Scientist: The target is the hemerythrin HHE cation binding domain-containing protein from Propionivibrio.

Target sequence: MTDSMLPHAPSLDEPLEMLEACHDRIEAQLKTLERLLEYLPLHGADDQARQAAQNVMRYFDLAGANHHEDEEKNLFPRLLRRAAKNELEMVRSLVSELLGDHIQMSAALNSVRNQLASIIDGTSIFLEEAAVRRVTALYRGHIEKENRYLLPLARRLLNPEDIGVLSRAMTARRSPSNA

Starting minibinder: QEDDDEDEDVEQVIEIIELWRRIMKIMIEQGEADDDSIDDFVRAFERAMRDDEDPSDLARALRELLELLLRRR

Predicted starting complex, target first:
């Protein structure tokens, strides 16, 4: 029997699944950065390299920023409110660590973003290996912590009302009414 | 009441997180800290969050710092 349902693409009605799917999209951007690091010394900033740099920069400026805001403004506070007394210290510790990751990632990404902008402008072909490796290491370690610890915790602690609140906040954040 | 006190403590932690997030974003946007300094601030924040001290003192300190940073802008 094949109900030939494609894997159900998550929607904002499934906010935790959406957050997990965002991690796959972020990983795809990290792989593009790594390919750029290898590509630029051989080919320079041709149209393909510039398009890839623009796609990465656009992704982190929009969808990547939304992902971190979903967690920081909606998910983390909700988890802190739902934690039982005997788990609150663990949840506090996890949330503070993940927030620290977001800050370090934002700072590291800023350096890479500036180099990508120069590639897009045609004023440089340089992408610093150490800067890219710092970004990819920070993001991959962070995503593993979220997939392994944060999302399972959220699935356990959040009830349907919490999921509804998160879904509505994520939907509002992506509203085009101010675009 | 104990439940009211616990809820207040959790809300203080949530406020601390938001204040610190805003402070760090301002510092990053203004280019005022390099990566090593940011790492130091992150570790200091993680230590403060583990300490069993009164969270209202930390929240007050962070509110004052944020106000100072916003006035400089």
């Amino acid at each position: 029997m094949t109900d030939s349902m494609l894997p159900h693409a998550p929607s904002l009605d499934e906010p935790l699944e959406m957050l997990e799917a965002c991690h796959d999209r972020i990983e795809a951007q990290l792989k593009t950065l790594e390919r750029l690091l290898e590509y630029l010394p051989l080919h320079g900033a041709d149209d393909q390299a510039r398009q890839a740099a623009q796609n990465v920069m656009r992704y982190f400026d929009l969808a990547g920023a939304n992902h971190h805001e979903d967690e920081e403004k909606n998910l983390f506070p909700r988890l802190l409110r739902r934690a039982a007394k005997n788990e609150l210290e663990m949840v506090r510790s996890l949330v503070s660590e993940l927030l620290g990751d977001h800050i370090q990632m934002s700072a590291a990404l800023n350096s890479v973003r500036n180099q990508l902008a120069s590639i897009i402008d045609g004023t440089s072909i340089f992408l610093e290996e150490a800067a890219v490796r710092r970004v990819t290491a920070l993001y991959r370690g962070h995503i593993e912590k979220e997939n392994r610890y944060l999302l399972p915790l959220a699935r356990r602690l959040l009830n349907p009302e919490d999921i509804g609140v998160l879904s509505r906040a994520m939907t509002a954040r992506r509203s085009p009414s101010n675009a | 009441q104990e439940d009211d006190d616990e809820d207040e403590d959790v809300e203080q932690v949530i406020e601390i997180i938001e204040l610190w997030r805003r402070i760090m974003k301002i510092m990053i946007e203004q280019g005022e800290a390099d990566d090593d300094s940011i790492d130091d601030f992150v570790r200091a924040f993680e230590r403060a969050m583990r300490d069993d001290e009164d969270p209202s003192d930390l929240a007050r300190a962070l509110r004052e710092l944020l106000e100072l940073l916003l006035r400089r802008r």

Every structure and binding effect here is predicted by computation, not measured in a laboratory.

The first round is Glu11Asp + Ile17Glu, in the binder's first helix. Glu11 forms a salt bridge with target Arg81, and Ile17 rests against target Leu99. How does the variant fare?

Colleague: Far worse in the prediction, with a different pose. The shorter Asp11 loses the bridge. Glu17 pairs with target Lys73 but sits near the like-charged Glu69. Trading hydrophobic contact for charge may add to the damage.

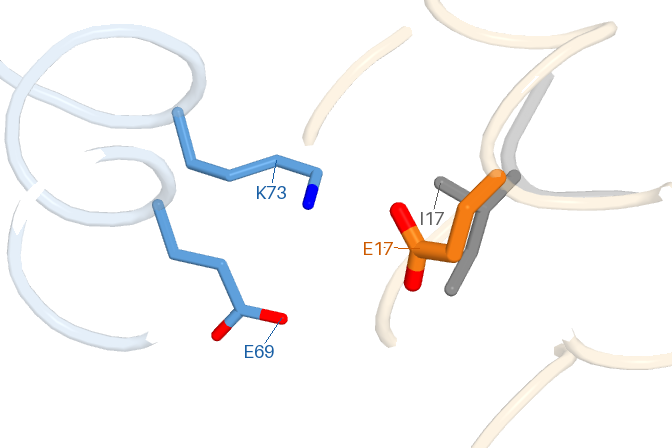
Ile17Glu near target Glu69 and Lys73, with the old binder overlaid on the new pose (old side chain gray, new orange, target residues blue). Each close-up shows one of several predicted models, with close polar atoms joined by dashes; only those that persist from model to model count as bonds in the text.

Scientist: In Glu6Gln + Phe45Ser, Glu6 grazes target Lys85, while Phe45, in the second helix, lies against target Ser96. What is the expected affinity change?

Colleague: A large decrease. Gln6 reaches target Lys85 and Leu88, but the small, polar Ser45 makes no lasting contact, so I suspect the missing ring.

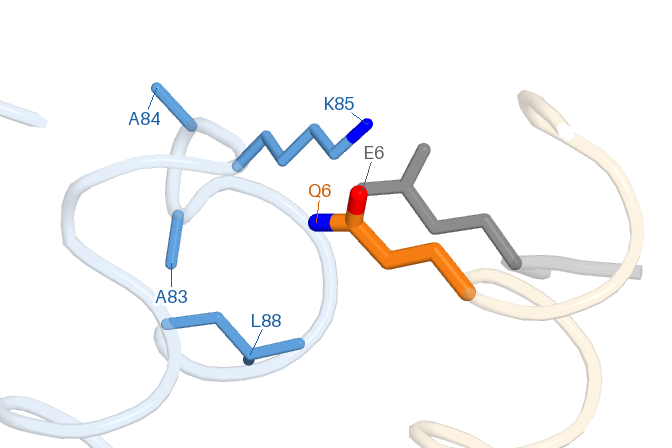
Glu6Gln with target Ala83, Ala84, Lys85 and Leu88.

Scientist: Does Ile14His + Phe45Leu improve recognition? Ile14 nestles against target Pro77, Leu80 and Arg81, and Phe45 against Ser96.

Colleague: No, predicted recognition worsens sharply. The binder cannot be placed reliably, so there are no contacts to explain why.

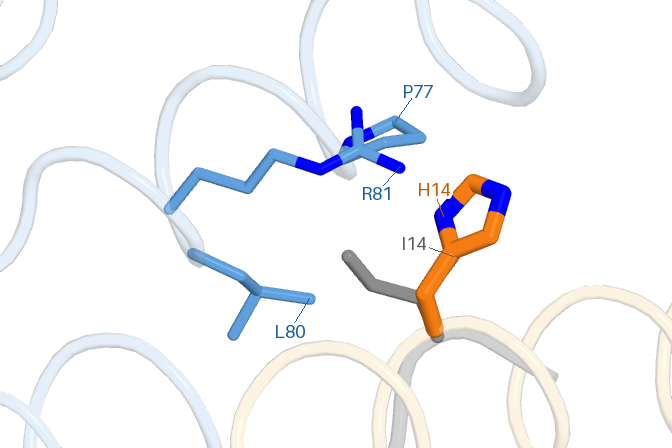
Ile14His overlaid on the earlier pose, with target Pro77, Leu80 and Arg81.

Scientist: Glu6Phe + Trp20Phe alters the first helix, where Glu6 brushes target Lys85 and Trp20 covers target Leu99, Gly100 and Ile103. How does it compare?

Colleague: It is predicted to fare better and becomes the current lead. Phe6 lies against target Lys85 and Leu88, Phe20 keeps only Ile103, and binder Asp3 gains a salt bridge to Lys85. Covering Leu88 with a ring may help, though either substitution could be responsible.

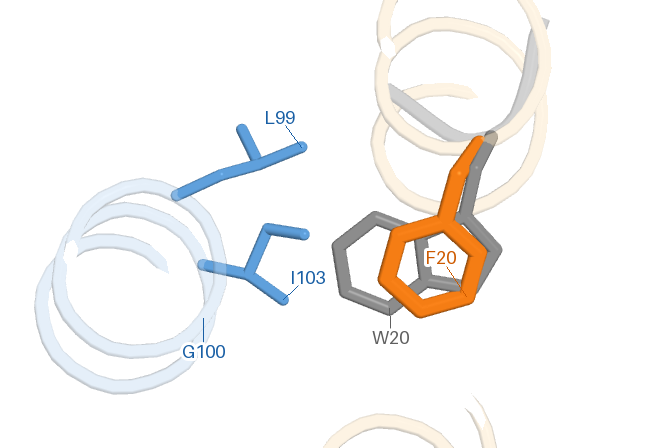
Trp20Phe with target Leu99, Gly100 and Ile103.

Scientist: In the current lead's second helix, Val42 meets target Gly100, Ile103 and Gln104, and Phe45 meets Ser96 and Leu99. What affinity change is expected from Val42Ala + Phe45His?

Colleague: A steep drop. Both new residues only skim the target, and binder Asp39 loses its bridge to target Arg134. Smaller or more polar side chains probably leave this surface poorly covered.

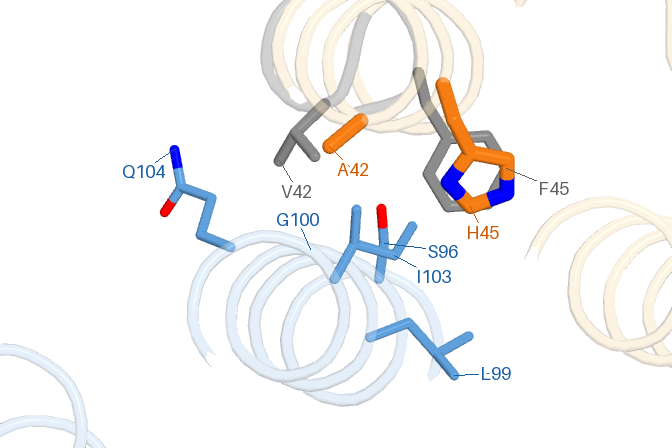
Val42Ala + Phe45His with target Ser96, Leu99, Gly100, Ile103 and Gln104.

Scientist: Does Glu11Gly + Ile28Phe improve recognition? Glu11 pairs with target Arg81, and Ile28, further along that helix, touches target Ala107.

Colleague: No, modelled recognition is much worse, although Phe28 spreads across target Ile103, Ser106 and Ala107. Gly11 gives up the salt bridge, and glycine tends to destabilize helices, which may outweigh the added contact.

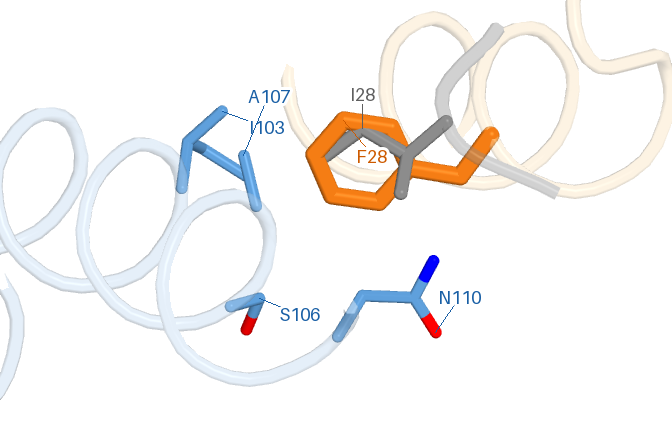
Ile28Phe with target Ile103, Ser106, Ala107 and Asn110.

Scientist: Glu11Ile + Phe45Glu replaces the partner of target Arg81 and the ring on target Ser96 and Leu99. How does it fare?

Colleague: Far worse, by prediction, and the pose shifts. Ile11 finds no stable partner, while Glu45 only grazes target Leu99, Gly100 and Ile103. Each residue seems mismatched: a hydrocarbon cannot pair with arginine's charge, and a carboxylate suits a greasy patch poorly.

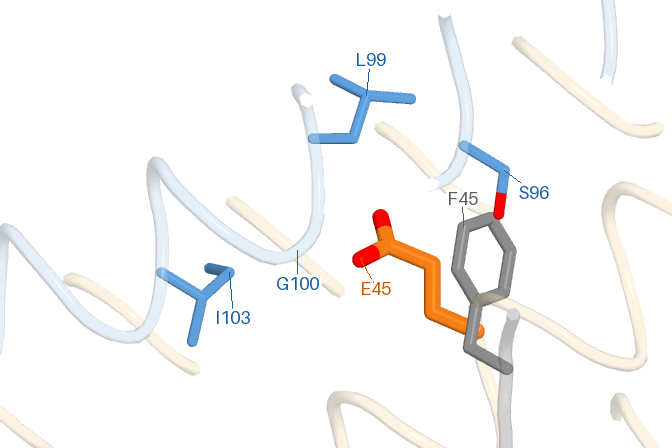
Phe45Glu with target Ser96, Leu99, Gly100 and Ile103.

Scientist: What affinity change is expected from Ile14Ala + Asp35Glu? Ile14 contacts target Pro77, Leu80 and Arg81, and Asp35, in the second helix, bridges to target Arg134.

Colleague: None to speak of, so the current lead stays. Ala14 keeps only Pro77, and Glu35 makes a backbone hydrogen bond with target Gln104. The binder shifts, bringing its Phe6 onto target Arg81 and Arg82 and its Asp7 to target Arg78, which may offset the losses.

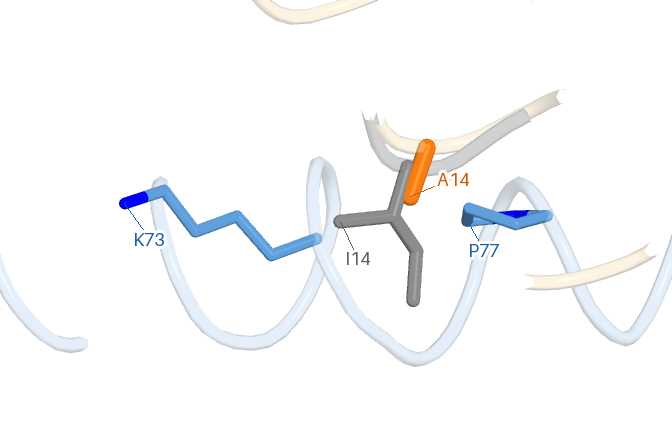
Ile14Ala with target Lys73 and Pro77, the old binder overlaid on the new pose.

Scientist: Does Asp9Glu + Lys25Asp improve recognition? Both sit in the first helix, where Asp9 has no consistent contact and Lys25 brushes target Glu69.

Colleague: Yes, predicted recognition improves, making this the current lead. Glu9 lies against target Leu88 and forms a salt bridge with Arg92, while Asp25 stays clear of the target. Binder Ile17 and Phe20 also gain target Val95 and Leu99, respectively. Glutamate's longer reach plausibly helps, but its effect is not isolated.

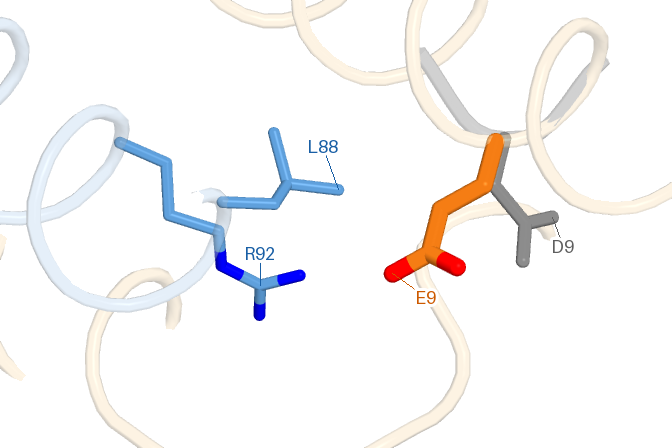
Asp9Glu with target Leu88 and Arg92.

Scientist: In Glu2Asp + Ile38Val, Glu2 skims target Lys85, and Ile38, in the second helix, lightly touches target Ile103, Gln104 and Ala107. How does it compare?

Colleague: About equally in the prediction. Asp2 remains peripheral, and Val38 sits more firmly on the same residues. Both substitutions conserve the chemistry, which may be why little changes.

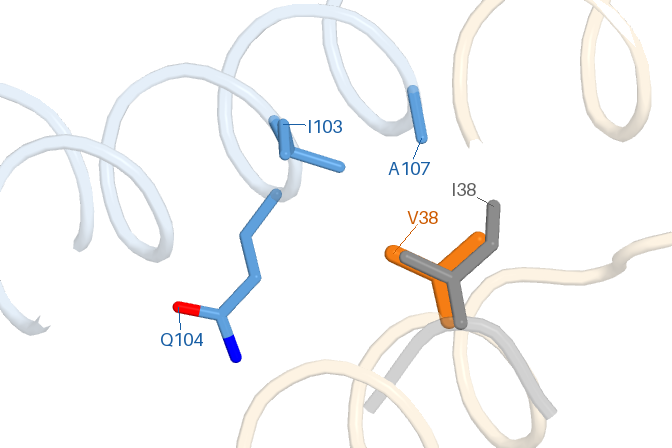
Ile38Val with target Ile103, Gln104 and Ala107.

Scientist: Arg21, in the first helix, bridges to target Glu72 and leans on Leu99. Glu46, in the second, touches target Glu97. What is the expected affinity change for Arg21Gln + Glu46His?

Colleague: A large decrease. Gln21 keeps Leu99 but offers Glu72 only a hydrogen bond, while His46 contacts target Ser96 and Glu97. Losing the charge pair is a plausible cause, though His46 may contribute.

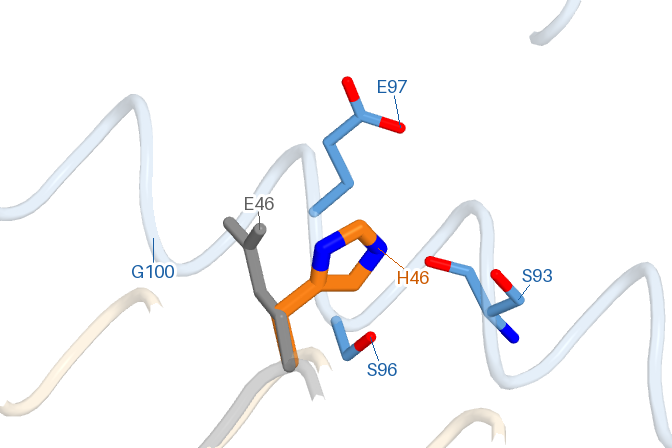
Glu46His with target Ser93, Ser96, Glu97 and Gly100.

Scientist: Does Asp3Lys + Arg21Lys improve recognition? Asp3, near the binder's N-terminus, pairs with target Lys85, and Arg21 with target Glu72.

Colleague: No, predicted recognition is essentially unaffected. Lys3 loses its partner, while Lys21 keeps the Glu72 bridge and lies along target Leu99 and Ile103. That suggests the Asp3 bridge is dispensable and either positive residue serves at 21.

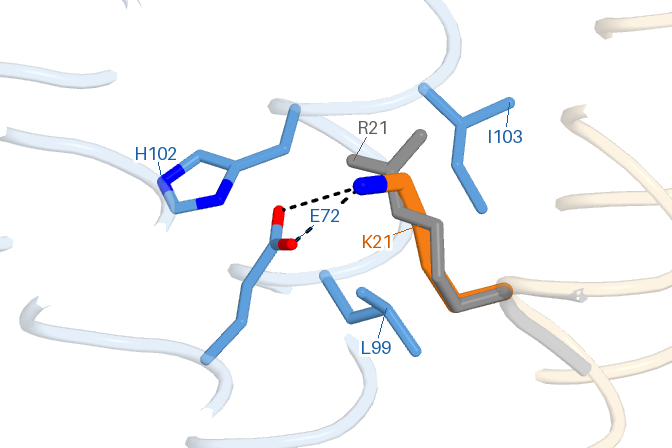
Arg21Lys with target Glu72, Leu99, His102 and Ile103.

Scientist: How does Arg21Lys + Glu46Val fare, replacing the residues that meet target Glu72 and Glu97?

Colleague: About the same as the current lead, computationally. Lys21 again holds the bridge, and Val46 just brushes target Ser96 and Glu97. Glu46 seems replaceable, which points more toward the lost charge in the Gln21 variant.

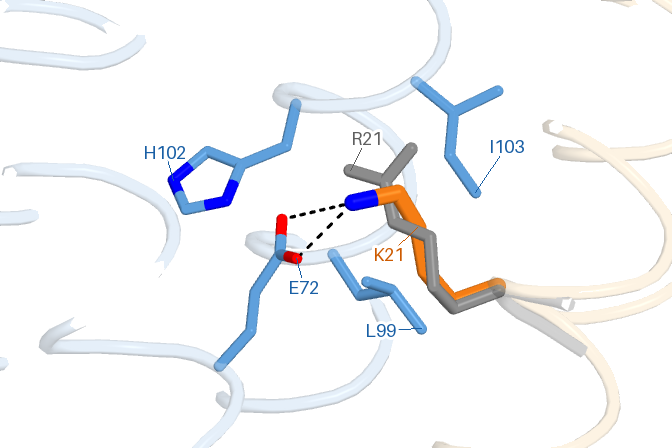
Arg21Lys, in the Glu46Val variant, with target Glu72, Leu99, His102 and Ile103.

Scientist: In the first helix, Phe6 covers target Lys85 and Leu88, and Val13 touches target Leu80 and Arg92. What affinity change is expected from Phe6Tyr + Val13Ile?

Colleague: Hardly any. Both keep their contacts. Tyr6 adds hydrogen bonds to the target's loop backbone at Ala83 and Ala84, and Ile13 reaches Leu88. The new bonds may merely replace bonds to water.

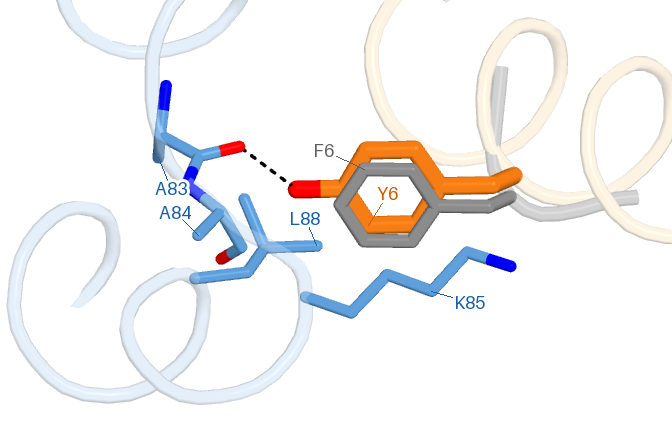
Phe6Tyr with target Ala83, Ala84, Lys85 and Leu88.

Scientist: Does Ala48Gln + Arg50His improve recognition? Late in the second helix, Ala48 grazes target Arg92, and Arg50 grazes target Glu89 and Ser93.

Colleague: No, modelled recognition barely changes. Gln48 makes no lasting contact and His50 only glancing ones, so both positions appear peripheral.

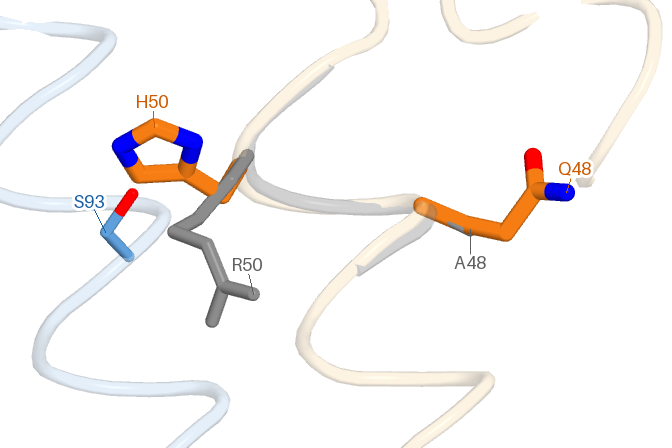
Ala48Gln + Arg50His with target Ser93.

Scientist: Glu9 touches target Leu88 and pairs with Arg92, while Asp35 now only skims target Ala107 and Arg134. How does Glu9Tyr + Asp35Glu fare?

Colleague: About equally, by prediction. Tyr9 keeps Leu88 and hydrogen-bonds to Arg92, while Glu35 touches Ala107 and bridges to Arg134. Reach may matter more than charge at 9, or the new bridge may compensate.

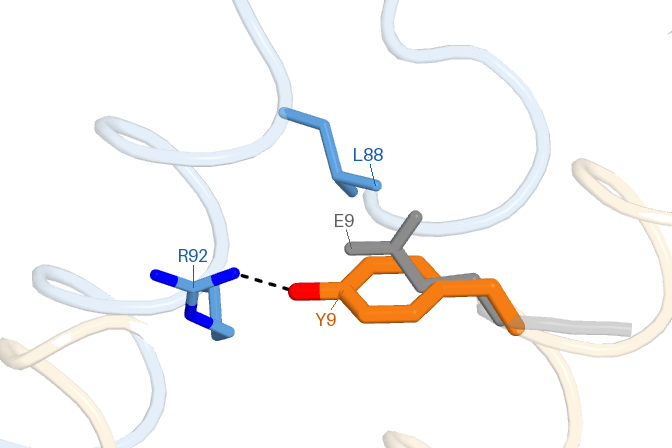
Glu9Tyr with target Leu88 and Arg92.

Scientist: Which design is best overall?

Colleague: The current lead, carrying Glu6Phe + Trp20Phe and Asp9Glu + Lys25Asp. It is predicted to bind far better than the start, with a confidently modelled interface.

Final sequence: QEDDDFDEEVEQVIEIIELFRRIMDIMIEQGEADDDSIDDFVRAFERAMRDDEDPSDLARALRELLELLLRRR

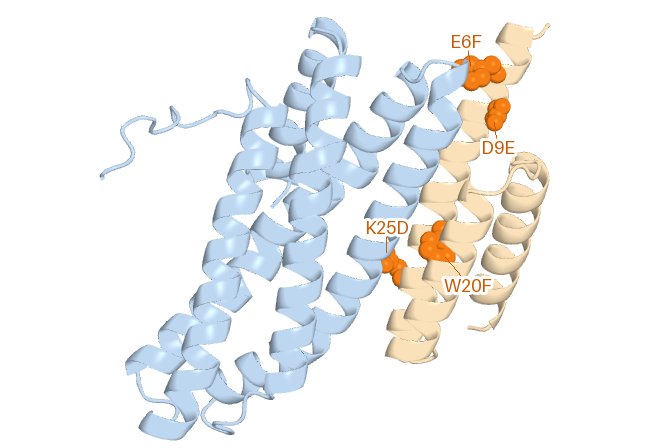
The final complex, with the target pale blue, the binder pale orange and the changed side chains as orange spheres.

Scientist: What does this target want from a binder?

Colleague: The predictions favor hydrophobic cover from both helices. Binder Phe6 or Tyr6, with Val10, Val13 and Ile14, covers the region around target Leu80 and Leu88. Binder Ile17, Phe20, Met24, Val42, Phe45 and Met49 cover the target helix from Arg92 to Gln104.

Around that core, they favor Glu11 facing target Arg81, arginine or lysine at 21 facing Glu72, Asp39 facing Gln104 and Arg134, and a long side chain at 9, glutamate or tyrosine, reaching Leu88 and Arg92.

They argue against replacing Glu11 or Phe45, since every such variant fares far worse, and against charging position 17 or neutralizing 21. Substitutions always come in pairs here, so these assignments are inferences. Peripheral binder positions such as 2, 3, 48 and 50 appear tolerant, and extra contacts alone do not ensure stronger predicted binding.